# Variants of a minibinder against FliE

The target was the flagellar hook-basal body complex protein FliE from Bacillota.

Target sequence: MEIKTIGAENLLSPWDKEVENTVKEGKRQFSEILNNALDNVNRLQLESDEYRNLLITGEIDNLHDVTIAQEKANIALQLTLSIRNKILEAYREIMRMQI

Starting binder sequence: SKKEKLKKASKELDKAEKEFGRILEDDDLSIEELREKNRKALRKQFDILVEKFGFSPEQAKEYLADIFKATKEVVEKALSTPAFKKRLEEYLNQ

Structure prediction before any mutation:
Amino acid sequence: MEIKTIGAENLLSPWDKEVENTVKEGKRQFSEILNNALDNVNRLQLESDEYRNLLITGEIDNLHDVTIAQEKANIALQLTLSIRNKILEAYREIMRMQI
Amino acid sequence: SKKEKLKKASKELDKAEKEFGRILEDDDLSIEELREKNRKALRKQFDILVEKFGFSPEQAKEYLADIFKATKEVVEKALSTPAFKKRLEEYLNQ
Repeated sequence: MEIKTIGAENLLSPWDKEVENTVKEGKRQFSEILNNALDNVNRLQLESDEYRNLLITGEIDNLHDVTIAQEKANIALQLTLSIRNKILEAYREIMRMQI
Repeated sequence: SKKEKLKKASKELDKAEKEFGRILEDDDLSIEELREKNRKALRKQFDILVEKFGFSPEQAKEYLADIFKATKEVVEKALSTPAFKKRLEEYLNQ
């Protein structure tokens, strides 16, 4: 005798299509925070590389500007690592959640 | 009124997700404070999904887990790029 799992499909509510759209919007919201952080790191890395090249070619002689660009890139790195750590902790809380 | 109920529930979920976003941006939290704030914010989202959107408890947990799992994978991929690894090594050697 085969036991069929019918109950899961029958629990779907009349909200299903509109709920699906809302779920997609929420997923995009968190992805935007992450993508913005990654874009900022990439942009600041390129800026740091540009100032470094200008110093090497002699087009600028202000080491202070190179140092500032490096500090900005380091701050963006710290922020990205902090976001990663917080995401890992949130995932652990979800997996630990009693239902 | 079905559209109105969904619109209200979406607004509640948006508010709860924004509250969680503020936790992600708060650099002053201890690990214990982070865990407590995460537990509260994630339980709130879970309850909205079950009570207002008709999710089963298992579906709500899966939804929340999928959001963070996908986000985690994107972060880990970005952190694995040669450019990001080079910047990390420079930071650690200061």

All structures and effects on binding reported here were computed rather than measured.

## 1. F46Y and F53G

For predicted binding, F46Y with F53G in binder helix 2 was detrimental. Neither the starting design nor this variant could be placed reliably on the target, so contacts offered no explanation. The starting design remained the parent sequence.

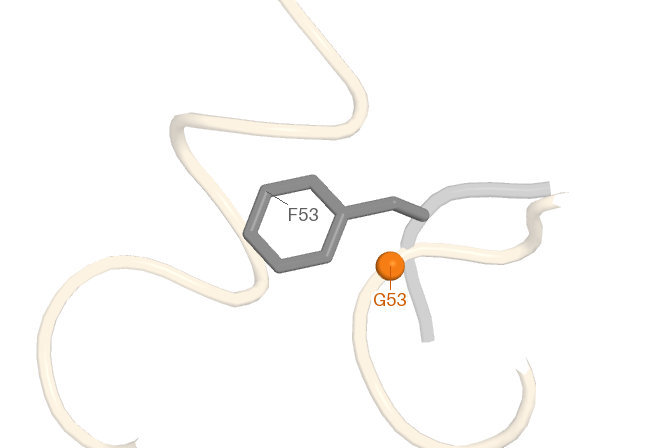
F53G, with the old binder laid onto the new pose: old side chain gray, new one orange, and no target residue (otherwise blue) near enough to draw. These views use one predicted model apiece and draw its polar contacts as dashes; the text goes by what most predictions agree on, which may be fewer bonds.

## 2. R87K

The predicted affinity of the R87K variant came out about even with the parent sequence. This helix 4 change preserved the positive charge, but the binding mode stayed uncertain, and it was not kept.

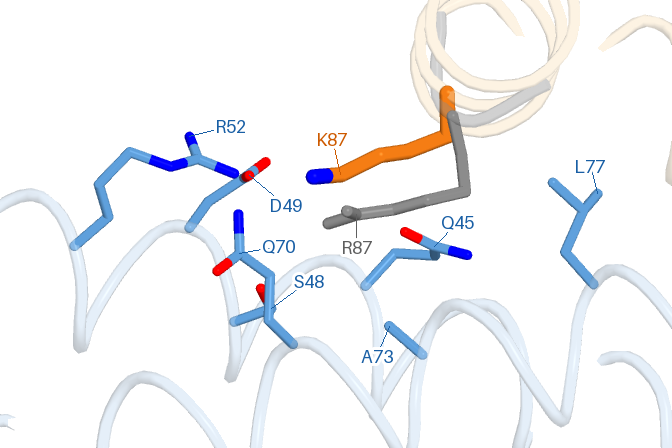
R87K, with target residues including Gln45, Asp49 and Arg52.

## 3. A83Y

The A83Y variant was predicted to bind about as well as the parent sequence. In helix 4, Tyr83 lay against target Leu46 and Asp49, whereas the alanine's partners had been uncertain. These contacts brought no evident advantage, and Ala83 stayed.

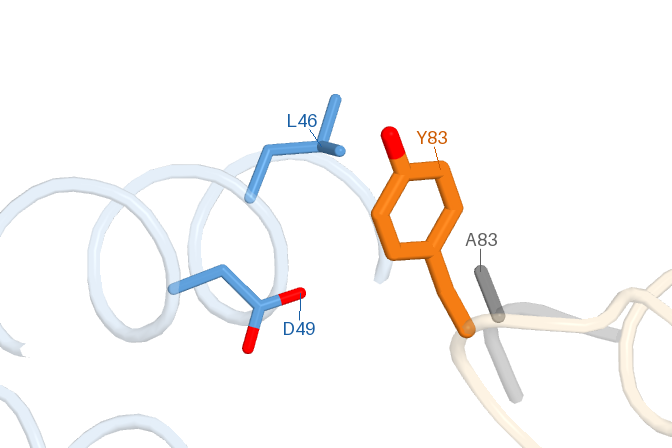
A83Y, with target Leu46 and Asp49.

## 4. F55D

Judged against the parent sequence, the F55D variant's modelled hold on the target was looser. An aromatic loop residue became a small acid, but without a dependable complex for either sequence, the cause remained open. The change was dropped.

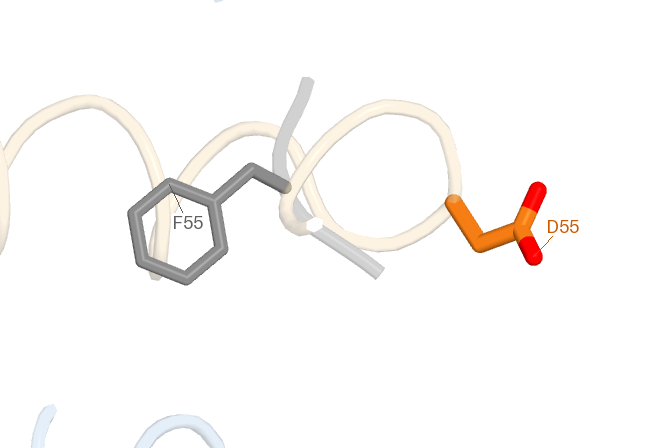
F55D, with the old binder laid onto the new pose and no target residue near enough to draw.

## 5. Y63L

Relative to the parent sequence, Y63L made the design a poorer predicted binder. Leucine removed a ring and a hydroxyl from helix 3, though neither model was certain enough to show whether these touched the target. Tyr63 was retained.

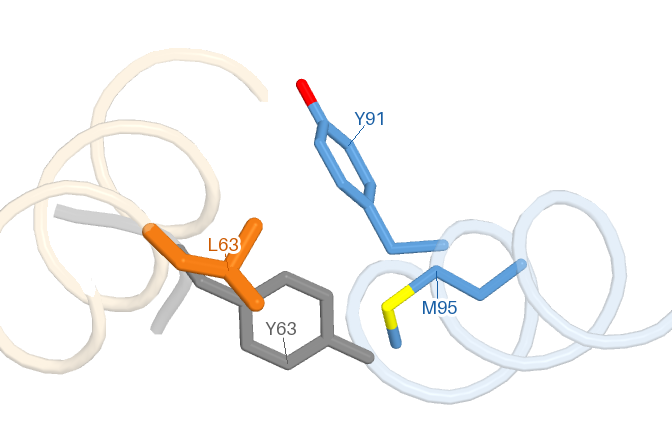
Y63L, with the old binder laid onto the new pose, beside target Tyr91 and Met95.

## 6. R43I

With R43I in binder helix 2, predicted binding went down. A long, charged side chain became branched and hydrophobic, but the placement on the target was again unresolved and gave no reason for the loss. The parent sequence stood.

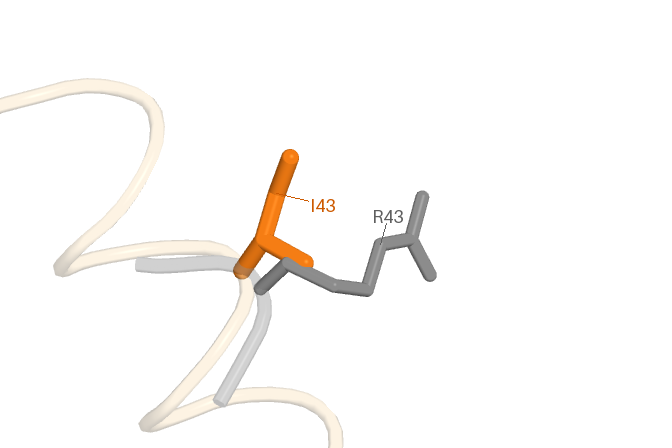
R43I, with the old binder laid onto the new pose and no target residue within drawing range.

## 7. I67F

As far as predicted binding went, I67F in helix 3 was beneficial. The binder now took a well-defined position, with Phe67 resting on target Lys27 and Phe30. The broad ring probably covered the lysine's hydrocarbon stem and the neighboring aromatic surface better than isoleucine could. This variant became the parent sequence.

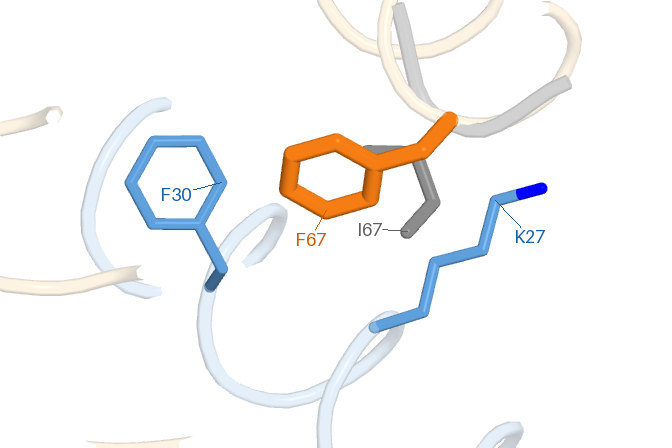
I67F, with target Lys27 and Phe30.

## 8. K2E and F67I

The computed affinity of the variant with K2E and F67I came out far behind the parent sequence. Beforehand, Lys2 in helix 1 had touched target Trp15, and Phe67 had met target Lys27 and Phe30; afterward, no reliable complex emerged. Undoing I67F was a likely cause, although the charge reversal at position 2 may have contributed. Both changes were discarded.

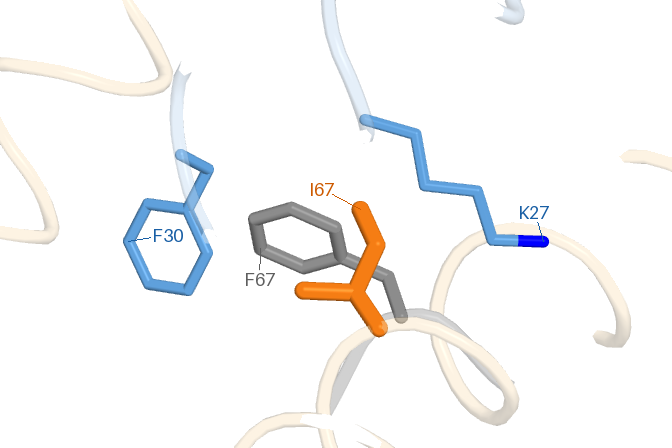
F67I, with target Lys27 and Phe30.

## 9. F68V and V74I

The variant with F68V and V74I, both in helix 3, was predicted to bind far better. Phe68 had touched target Ala90 and Ile94, while Val68 met Tyr91 and Ile94. Ile74 kept valine's contacts with target Leu34 and Asn35 and also reached Ser31.

Elsewhere, binder Leu6 gained target Thr22, and binder Leu24 gained target Ile83 and Ile87. Less bulk at one site and more at the other may have let the helices seat more closely, but this variant alone could not divide the credit. Both changes entered the parent sequence.

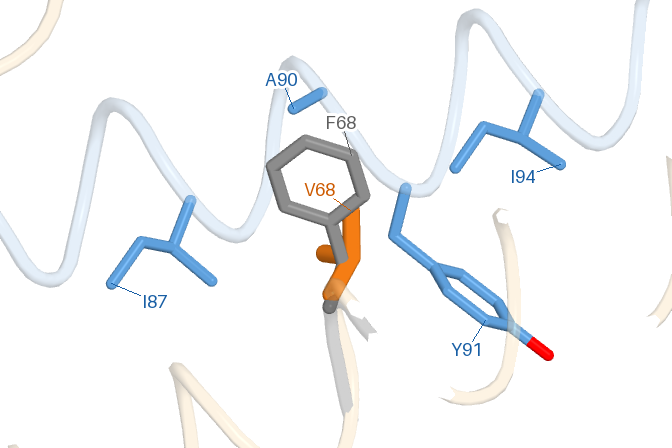
F68V, with target Ile87, Ala90, Tyr91 and Ile94.

## 10. R87F

Against the parent sequence, the R87F variant's predicted hold was looser. Arg87 in helix 4 had lain against target Gln45 and Leu77, near the like charge of Arg52. Phenylalanine kept both contacts, removed that charge and added target Ala73 and Asn74, while binder Thr71 gained target Phe30.

These apparent gains did not explain the decline. Possibly this partly polar patch suited a flexible, charged side chain better than a ring, which would also fit the neutral R87K result. Arg87 stayed.

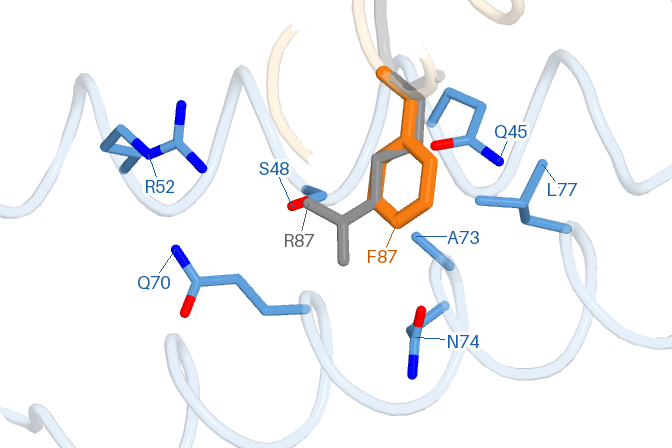
R87F, with target residues including Gln45, Arg52, Ala73, Asn74 and Leu77.

## 11. F55R

F55R left the design a roughly equivalent predicted binder. In the loop, Phe55 had leaned on target Val23, whereas Arg55 only grazed Val19. Binder Phe53 and Thr71 gained target Thr22 and Phe30, respectively, and binder Glu90 moved away from the like charge of target Asp49.

Those shifts may have offset the losses, which included a backbone hydrogen bond from binder Ile23 to target Lys86 and packing between binder Lys86 and target Asp49. The change was not carried forward.

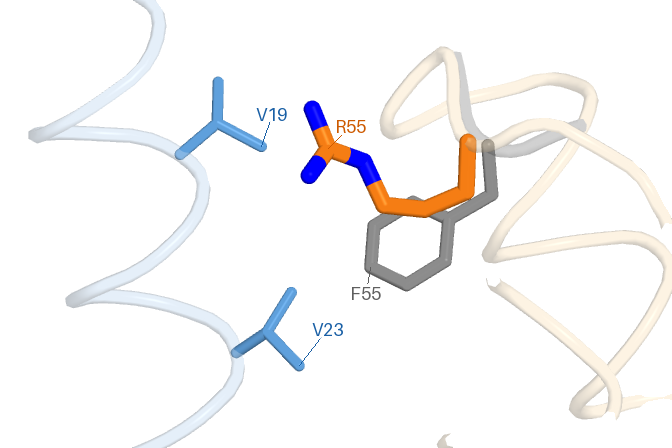
F55R, with target Val19 and Val23.

## 12. I74V and R87F

With I74V and R87F on the binder, predicted binding fell far below the parent sequence. Val74 still touched target Ser31, Leu34 and Asn35, and Phe87 repeated its contacts from variant 10. Binder Phe84 traded target Thr80 for Gln45, and binder Ile23 lost its hydrogen bond to target Lys86.

Because R87F alone had cost less, the comparison suggested that isoleucine's extra carbon at position 74 mattered, perhaps by filling the same site more snugly. Neither change was kept.

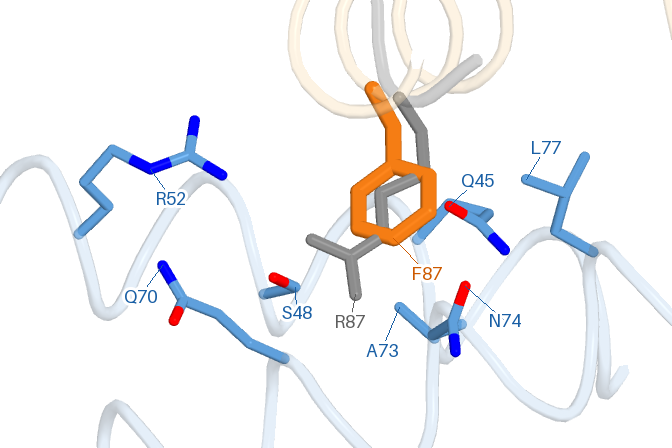
R87F in the double variant, with target residues including Gln45, Ala73, Asn74 and Leu77.

## 13. A78I and F84L

For modelled binding, A78I with F84L was strongly detrimental. Position 78 in helix 3 touched target Leu38 as either residue. In helix 4, Phe84 had spanned target Val41, Leu77 and Thr80, but Leu84 reached only Val41 and Gln45. Binder Lys86 also lost its salt bridge to target Asp49.

Crowding by isoleucine or the loss of the ring's reach could have been responsible, but neither was tested alone. The parent sequence was unchanged.

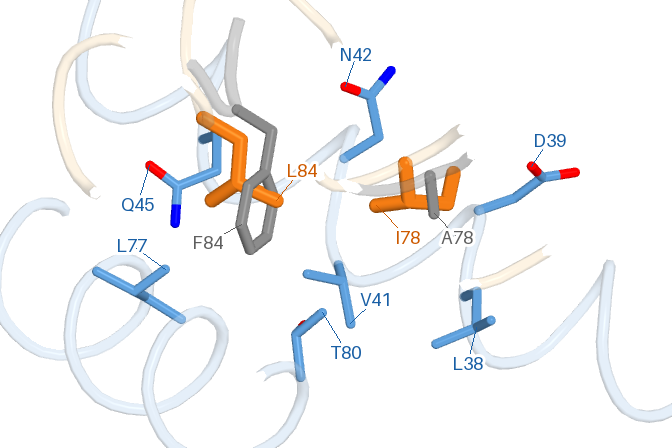
F84L and A78I, with target residues including Leu38, Val41, Gln45, Leu77 and Thr80.

## 14. L64H

The expected affinity of the L64H variant came out far behind the parent sequence. Leu64 in helix 3 had nestled against target Ile94 and Met97; with histidine, the binder could no longer be placed with confidence. Burying a polar ring against these hydrophobic side chains was probably costly. Leu64 was retained.

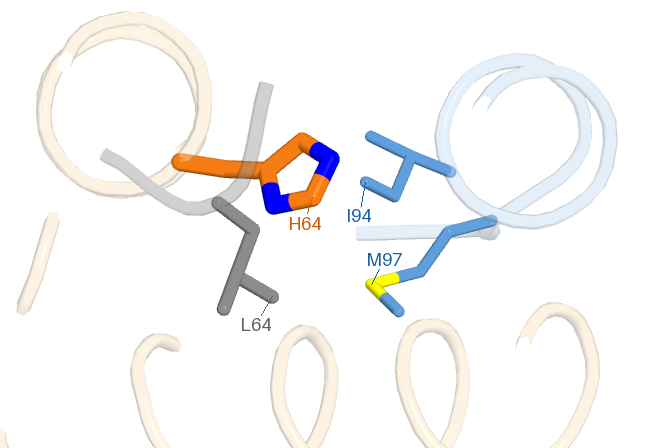
L64H, with the variant laid onto the earlier design's pose, beside target Ile94 and Met97.

## 15. F67Y

The F67Y variant was predicted to bind worse. Tyrosine kept the ring's contacts with target Lys27 and Phe30, but binder Ile23 lost its hydrogen bond to target Lys86, and binder Lys86 its packing against target Asp49. The added hydroxyl had no evident partner and may have nudged the binder out of position. Phe67 stayed.

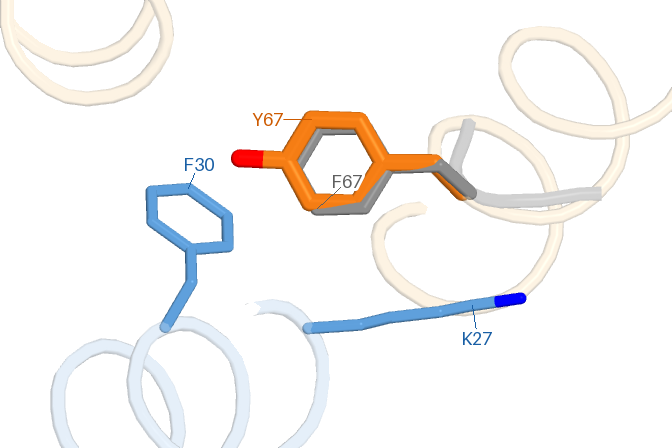
F67Y, with target Lys27 and Phe30.

## 16. L6K and F67K

With L6K and F67K, the computed hold on the target was far looser than that of the parent sequence. In helix 1, Lys6 exchanged leucine's packing against target Glu18, Val19 and Thr22 for a salt bridge to Asp16. Lys67 lost target Phe30 and only brushed the like-charged Lys27. Binder Ile23, Leu24 and Phe55 also lost contacts.

The new ion pair apparently could not replace the lost packing, though each change's share was unknown. Both were dropped.

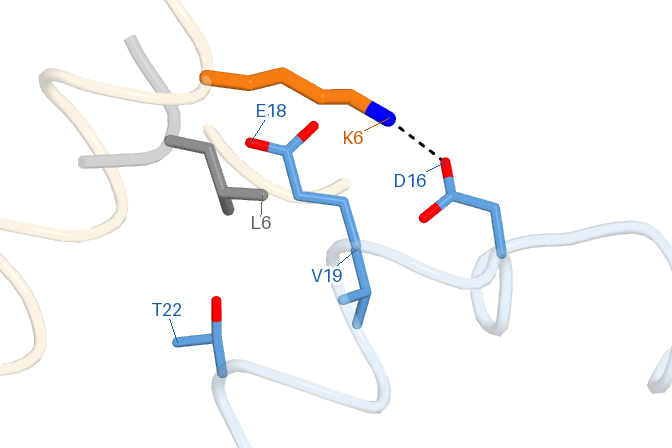
L6K, with target Asp16, Glu18, Val19 and Thr22.

## 17. A70E

Relative to the parent sequence, A70E made the design a better predicted binder. Ala70 in helix 3 had made no consistent target contact. Glu70 lay along target Lys27 and formed a salt bridge with it, plausibly complementing the charge of a residue already touched by binder Phe67. Binder Lys86 lost its packing against target Asp49 but retained the salt bridge. The change was kept.

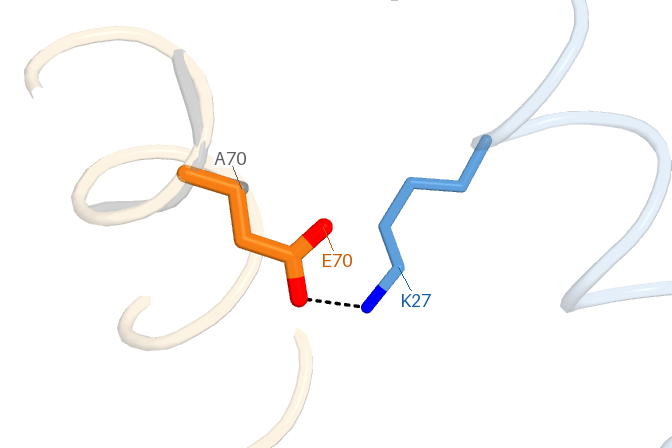
A70E, with target Lys27.

## What the predictions favored

The best design was variant 17, which carried I67F, F68V, A70E and V74I and was predicted to bind far better than the start.

Final binder sequence: SKKEKLKKASKELDKAEKEFGRILEDDDLSIEELREKNRKALRKQFDILVEKFGFSPEQAKEYLADFVKETKEIVEKALSTPAFKKRLEEYLNQ

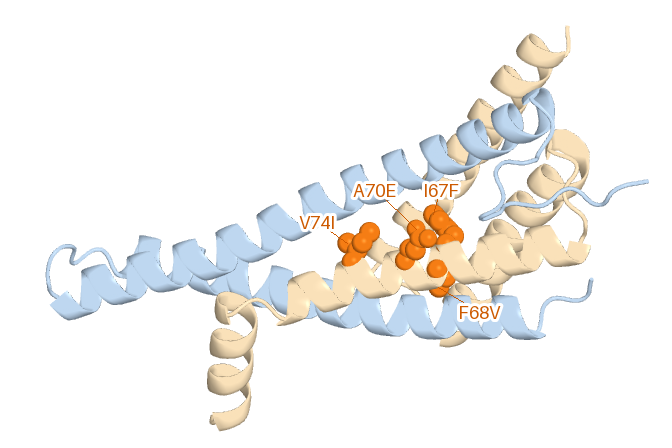
The final complex, with the target pale blue, the binder pale orange and side chains differing from the start as orange spheres.

The predictions favored a largely hydrophobic face on binder helix 3: leucine at 64 against target Ile94 and Met97, phenylalanine at 67 against Lys27 and Phe30, and isoleucine at 74 against Ser31, Leu34 and Asn35. Compact Val68, facing target Ala90, Tyr91 and Ile94, was favored together with Ile74 but never tested alone. Binder Leu6 and Phe84 extended the packing toward target Val19 and Leu77, respectively.

Around this face, the models favored complementary charges, notably binder Glu70 with target Lys27. In the final complex, binder Arg87 also paired with target Asp49, and binder Arg35 and Arg39 with target Glu89 and Glu93.

The predictions argued against histidine at binder position 64, isoleucine or tyrosine at 67, valine at 74 and phenylalanine at 87, as well as L6K with F67K and A78I with F84L. They favored closely fitted nonpolar side chains at the center, with charge added where it could reach a partner without displacing that packing.